The target is a BrnT family toxin from Polymorphobacter.

Target sequence: MTNAAKHGIDFEEAQAIWSDQNRVETGGAFHGDEQRSRVIGQIAGKCWTAIITRRGERIRLISVRRARDDEARFYLG

Starting nanobody, numbered sequentially along the chain: QVQLQESGGGLVQAGGSLRLSCAASGNTRSLRIMGWYRQAPGKEREFVAAIFLSGTTNYADSVKGRFTISRDNAKNTVYLQMNSLKPEDTAVYYCASLAPLYWGQGTQVTVSS

In silico complex, binder last:
């Protein structure tokens, strides 16, 4: 099942999360040389959470879903 | 590079209507999400409406039922039909692309009581 089919947004659309200058990143636990984290931000008026991995400067999008209530509150501060 | 140019702003009485247009030019092949934002004096820029290539739309709660976003992909143009305007809608309205991010220069909308 694709991310669009499961969560209602595809990965190209989800790139818009990086256009939100108020986005926040949290988590960041390492597994080997990869770091998994969540990026919480707005896309077109709705709050989303992208699950990513980092290896050095490279970012790989694993999934993107609507933000949970606690994630949205964390985003608002 | 993409250039976005808004038009259609102006002065209108409360209860009236305006239609904003946003023409996109340049390398427009990848404009997947287009939208409208607005900024009133002394306030932060806020989301108004967005439309995806699929035709899916989203609106801020404050404008639902009064504003309609649409797009004409052949003309690379996005529209905002604004009905039942209130003085609280007074702002500079900006067209935007969100992935990748581009902003228009803005068009003033003033709603008098």
């Amino acid at each position: 099942m694709t991310n669009a089919a499961k969560h209602g947004i595809d990965f190209e659309e989800a790139q818009a999360i990086w256009s939100d200058q108020n986005r926040v990143e949290t988590g960041g636990a390492f597994h080997g040389d990869e770091q998994r984290s969540r990026v919480i931000g707005q896309i077109a008026g709705k709050c989303w959470t992208a699950i990513i991995t980092r290896r050095g400067e490279r970012i790989r999008l694993i999934s993107v879903r609507r933000a949970r209530d606690d994630e949205a509150r964390f985003y608002l501060g | 590079q993409v250039q976005l140019q808004e038009s259609g702003g102006g002065l209108v009485q409360a209860g009236g209507s305006l239609r904003l247009s946003c023409a996109a030019s340049g390398n427009t092949r990848s404009l997947r999400i287009m939208g409208w934002y607005r900024q009133a004096p002394g306030k932060e820029r806020e989301f108004v409406a967005a439309i995806f290539l699929s035709g899916t739309t989203n609106y801020a709660d404050s404008v639902k039922g009064r504003f309609t976003i649409s797009r004409d992909n052949a003309k690379n143009t996005v529209y905002l039909q604004m009905n039942s305007l209130k003085p609280e809608d007074t702002a500079v309205y900006y067209c935007a692309s969100l992935a990748p991010l581009y902003w228009g220069q803005g068009t003033q909308v003033t709603v008098s009581s």

Every structure and every effect on binding described here comes from computation, not from experiment.

The first trial is L101I, in the binder's CDR3, and its predicted affinity comes out behind that of the parent, meaning the best design so far. Leucine and isoleucine both rest against the target's Ser19, so the contacts offer no explanation. Leu101 stays.

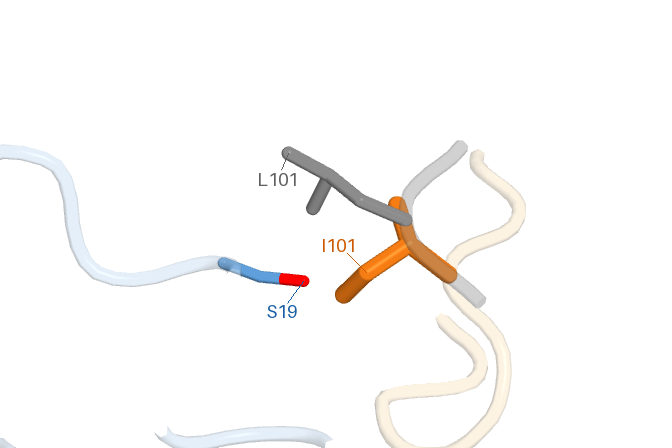
L101I beside the target's Ser19, with the old side chain gray, the new one orange and target residues blue. Throughout, dashed lines are the polar contacts of just the one model drawn; a bond that most other predictions lack is treated as absent in the text.

Following I33L, in CDR1, predicted binding is enhanced. Ile33 touches only the target's Glu13, whereas leucine also reaches Ala44 and hydrogen-bonds to Glu13 through its backbone. The neighbors adjust too: the binder's Phe52 gains the target's Ile9 and Trp48, and its Leu53 gains a backbone hydrogen bond to Glu13. In exchange, the binder's Ala50 and Phe52 leave Ala44, and its Arg32 loses a salt bridge to Glu12. The benefit probably comes from this wider reseating. The variant becomes the parent.

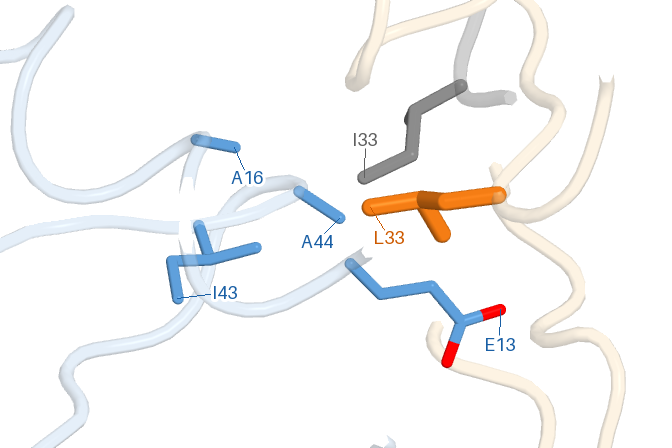
I33L with the target's Glu13, Ala16, Ile43 and Ala44.

With R32K next door, the binder is expected to underperform the parent. Arg32 now forms a salt bridge with the target's Asp10 and lies against Glu12 and Glu13. Lysine touches all three and bridges to both Asp10 and Glu12, so the contacts alone don't account for the drop. Arginine's broad, flat guanidinium may simply fit this acidic patch better.

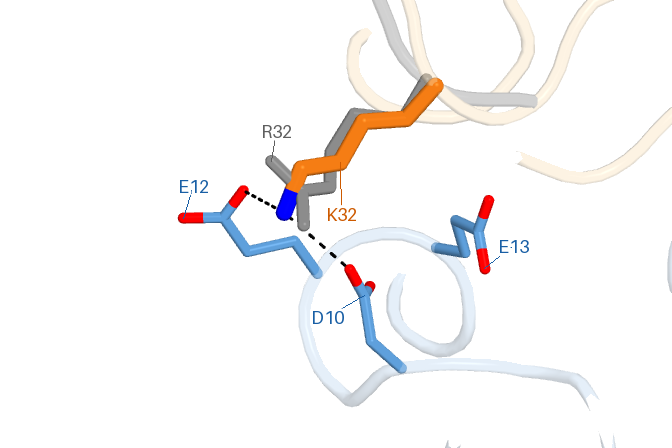
R32K with the target's Asp10, Glu12 and Glu13.

Checked in silico, R32L looks like a major downgrade. Leucine keeps only the contact with the target's Glu12 and cannot form a salt bridge. CDR2 loosens as well, with the binder's Phe52 losing Trp48 and its Ser54 losing Gly8. Together with the lysine result, this suggests that charge matters most here and shape comes second. Arg32 is kept.

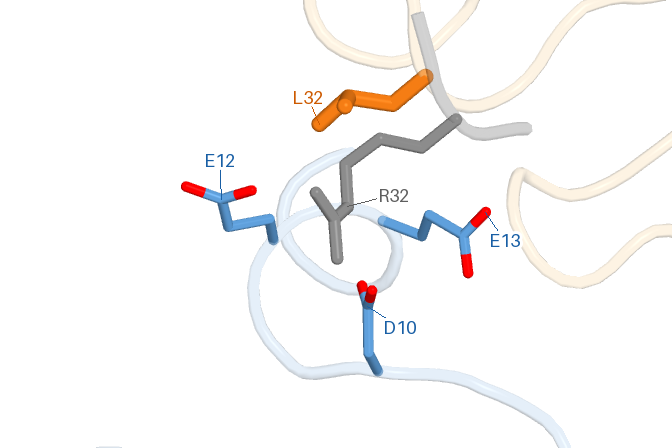
R32L with the target's Asp10, Glu12 and Glu13.

If T56L is made in CDR2, binding is predicted to be better. Threonine only grazes the target's Gly8, while the longer leucine settles against both Gly8 and Trp48. An indole ring is a natural partner for an aliphatic side chain, and covering it is the likely source of the gain. Leu56 is carried forward.

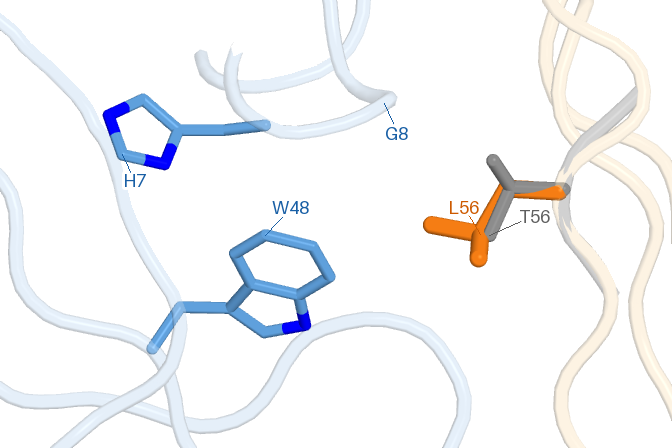
T56L with the target's His7, Gly8 and Trp48.

The modelled affinity of the L33K variant comes out far behind the parent's. Leu33 sits against the target's Glu13 and Ala44, but with lysine the binder has no reliable placement, so there are no new contacts to read. A nearby glutamate might seem to invite a positive charge, yet this spot apparently needs nonpolar packing.

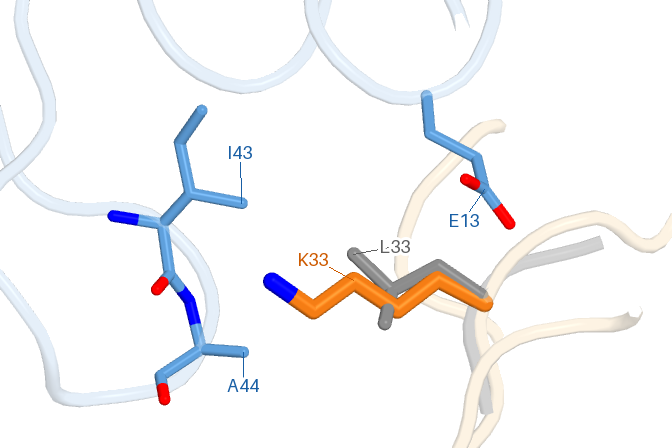
L33K laid onto the parent's pose, with the target's Glu13, Ile43 and Ala44.

Following L56S, computed binding is reduced. Serine makes no lasting contact where leucine covers the target's Gly8 and Trp48, and the binder's Leu33 also loses its backbone hydrogen bond to Glu13. Both small polar residues seen at position 56 trail leucine, which argues for hydrophobic reach.

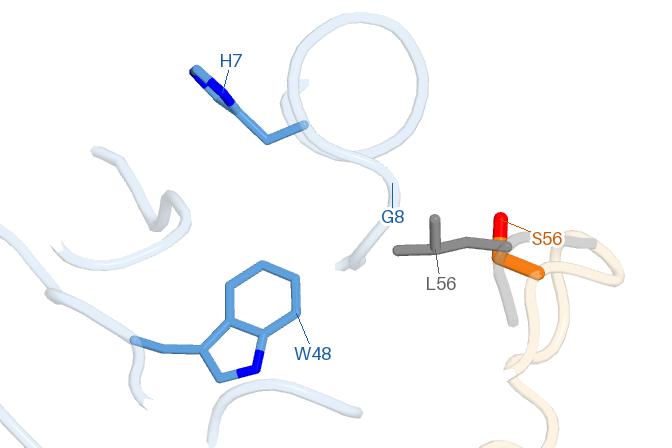
L56S with the target's His7, Gly8 and Trp48.

With Y59E, further along CDR2, the binder is expected to track the parent closely. Tyr59 hydrogen-bonds to the target's Lys46 through its backbone, while glutamate only brushes that lysine and forms no salt bridge. The side chain seems to contribute little, and the parent keeps its tyrosine.

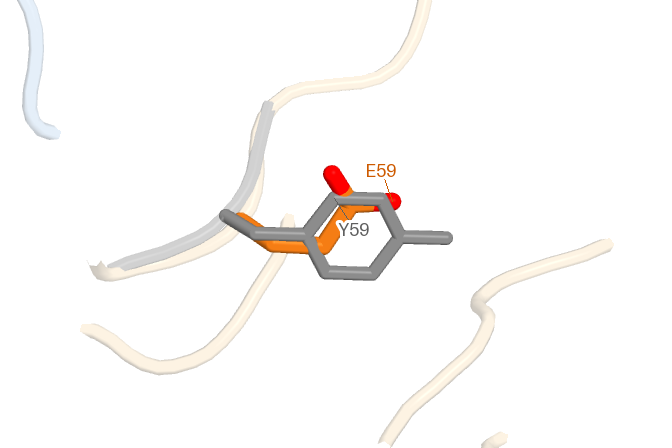
Y59E, with no target residue close enough to be drawn.

In the model, the CDR2 change L53I looks like a downgrade. Isoleucine retains leucine's backbone hydrogen bond to the target's Glu13 and even adds packing against that residue, so the contacts leave the loss unexplained. Branching close to the backbone may suit the loop less well.

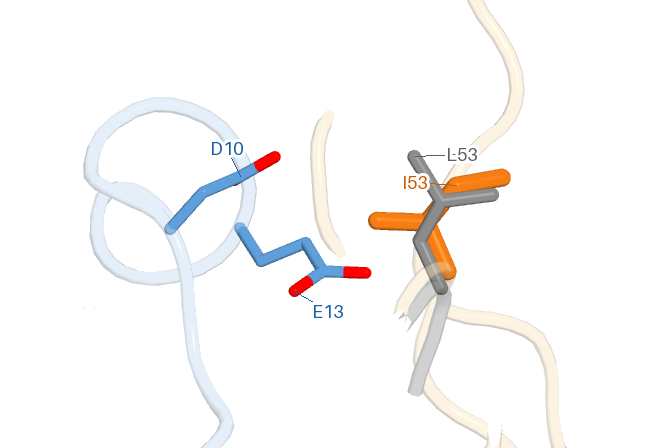
L53I with the target's Asp10 and Glu13.

If N58R is made, also in CDR2, binding is predicted to be much poorer. The parent's Asn58 leans on the target's Lys46, and the arginine variant yields no trustworthy complex. A long, positive side chain beside that lysine could plausibly suffer both crowding and repulsion.

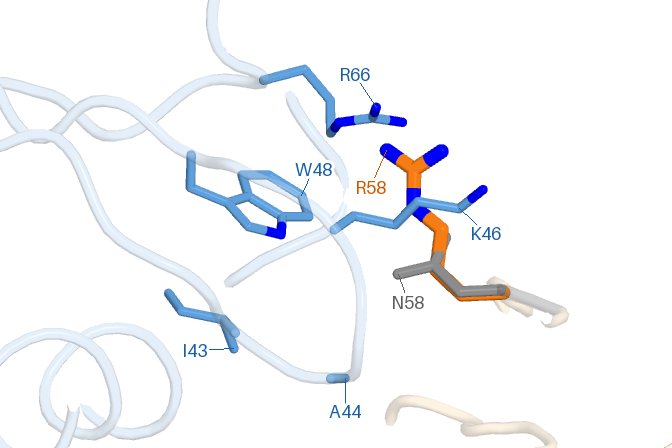
N58R laid onto the parent's pose, with the target's Ile43, Ala44, Lys46, Trp48 and Arg66.

For S54T, predicted affinity comes out behind the parent's. Ser54 nestles against the target's Gly8 and hydrogen-bonds to its backbone. Threonine does both and also touches Ala4, so no missing contact explains the result. Perhaps the extra methyl is awkward at such close quarters.

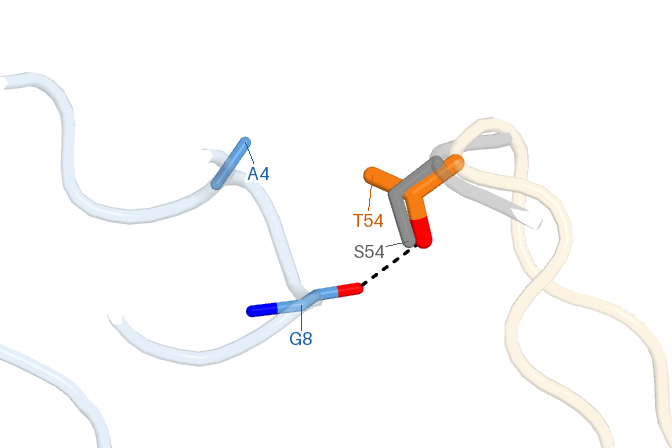
S54T with the target's Ala4 and Gly8.

Following N58T, modelled binding is enhanced. Threonine keeps the contact with the target's Lys46 and adds a hydrogen bond to the backbone of Ala44, one that asparagine makes in the starting design but not in the current parent. A short side chain with a hydroxyl seems well placed to supply it. Thr58 joins Leu33 and Leu56 in the new parent.

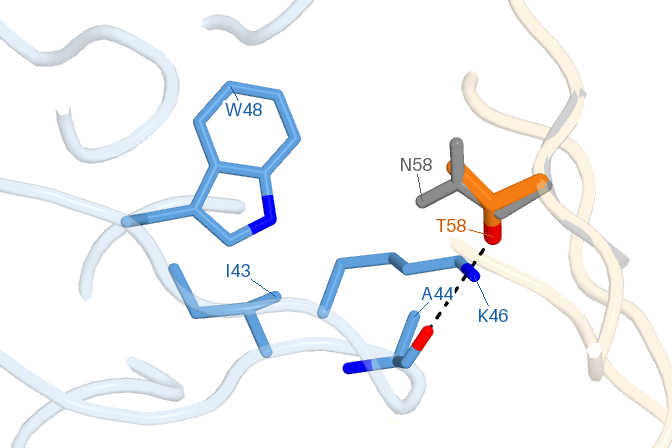
N58T with the target's Ile43, Ala44, Lys46 and Trp48.

As long as T58I is included, the binder is expected to underperform that parent. Isoleucine is branched like threonine but has no hydroxyl, so it gives up the bond to the target's Ala44 while touching Lys46 and Trp48. The binder also loses Leu33's contact with Ala44, Leu56's with Trp48 and Tyr59's backbone bond to Lys46, as though the added bulk nudges it out of position.

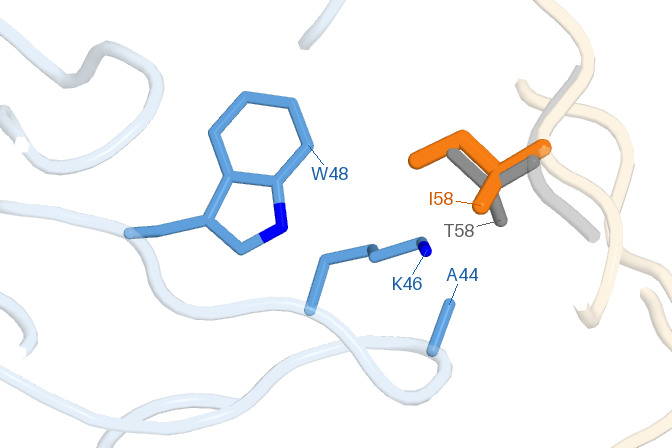
T58I with the target's Ala44, Lys46 and Trp48.

Checked computationally, F52I looks like a severe downgrade. The binder's Phe52, in CDR2, lies among the target's Ile9, Glu13, Ile43 and Trp48, and with isoleucine the complex can no longer be modelled with confidence. Hydrophobicity alone is apparently insufficient, and it may take a broad ring to span these residues.

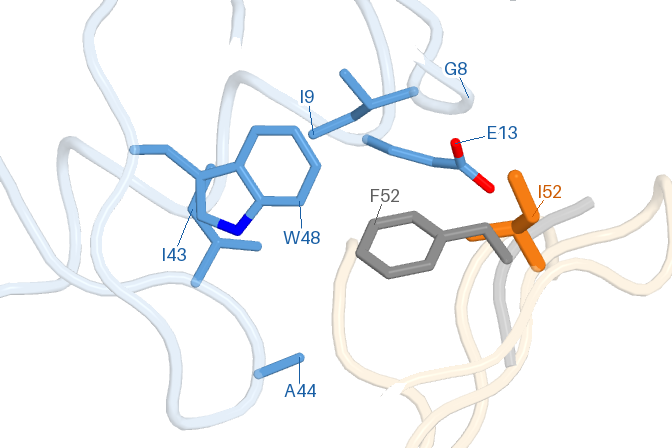
F52I laid onto the parent's pose, with the target's Gly8, Ile9, Glu13, Ile43, Ala44 and Trp48.

If L98K is made in CDR3, binding is predicted to be far poorer. Leu98 rests on the target's Ala44, and the lysine variant finds no convincing binding mode. An alanine has nothing to offer a charge, so the cost may lie in trading a nonpolar contact for a group that needs water.

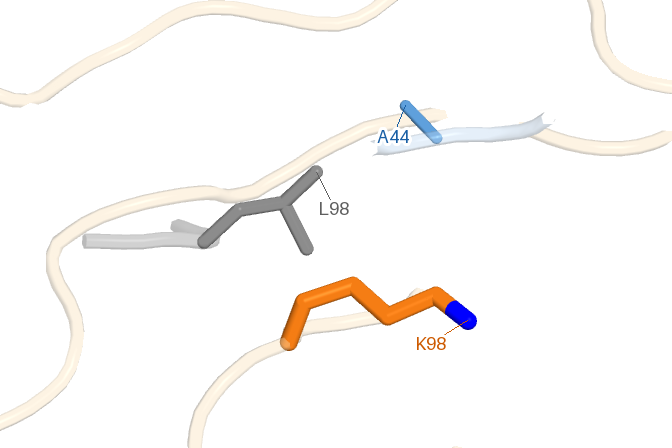
L98K beside the target's Ala44.

The computed affinity of the T58M variant comes out behind the parent's. Methionine stretches across the target's Lys46, Trp48 and Arg66 but lacks threonine's hydrogen bond to Ala44, and the binder's Leu33 again loses touch with Ala44. As with isoleucine, wider contact does not seem to replace that short polar link.

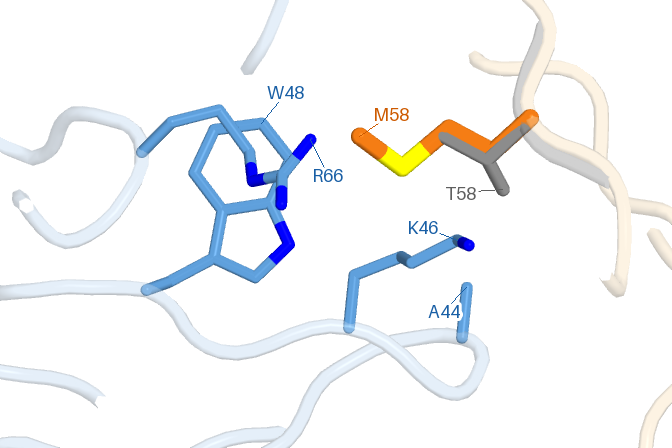
T58M with the target's Ala44, Lys46, Trp48 and Arg66.

Following F52R, predicted binding is sharply reduced. The phenylalanine's packing on the target's Ile9, Glu13, Ile43 and Trp48 gives way to an unresolved placement of the whole binder. Arginine is large and could in principle pair with Glu13, but the site is mostly nonpolar. Both replacements therefore point to a need for the aromatic ring.

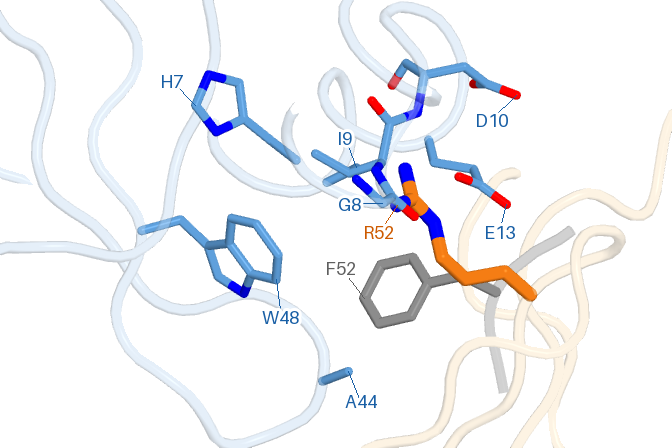
F52R laid onto the parent's pose, with the target's His7, Gly8, Ile9, Asp10, Glu13, Ala44 and Trp48.

With Y59L, the binder is expected to run level with the parent. Leucine preserves the backbone hydrogen bond to the target's Lys46, and the binder's Phe52 picks up Ala44 without evident benefit. Aromatic, acidic and aliphatic residues all fare alike here, as befits a position that engages through its main chain. Tyr59 remains.

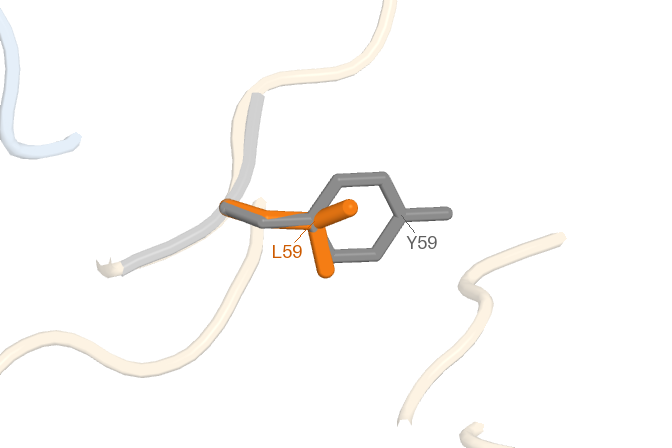
Y59L, with no target residue close enough to be drawn.

The best design overall is I33L+T56L+N58T, which has a confidently modelled interface and is predicted to bind far better than the starting nanobody.

Its sequence: QVQLQESGGGLVQAGGSLRLSCAASGNTRSLRLMGWYRQAPGKEREFVAAIFLSGLTTYADSVKGRFTISRDNAKNTVYLQMNSLKPEDTAVYYCASLAPLYWGQGTQVTVSS

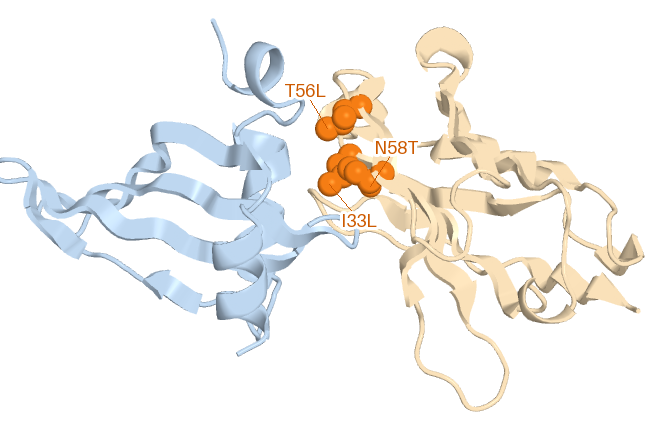
The whole final complex, with the target pale blue, the binder pale orange and the side chains that differ from the start as orange spheres.

The predictions favor a binder that covers the target's nonpolar patch of Ile9, Ile43, Ala44 and Trp48. That calls for phenylalanine at binder position 52, leucines at 33 and 98 against Ala44, and a leucine at 56 long enough to reach Trp48. Around this core, they favor arginine at 32 facing the acidic Asp10, Glu12 and Glu13, and small hydroxyl residues that bond to the target's backbone: serine at 54 for Gly8 and threonine at 58 for Ala44. Position 59 is tolerant. The binder's framework also contributes, with Phe47 on Ala44 and Gly45 and Asp61 paired with Lys46, while its Lys64 sits close to that same positive charge, though none of these is varied.

The changes to avoid, by these predictions, are a positive charge at binder positions 33, 52, 58 or 98, loss of the charge at 32 or the ring at 52, a small polar residue at 56, and extra bulk at 54 or 58. Even conservative swaps deserve caution, since leucine is preferred to isoleucine at 33, 53 and 101, and several variants gain contacts yet lose predicted affinity.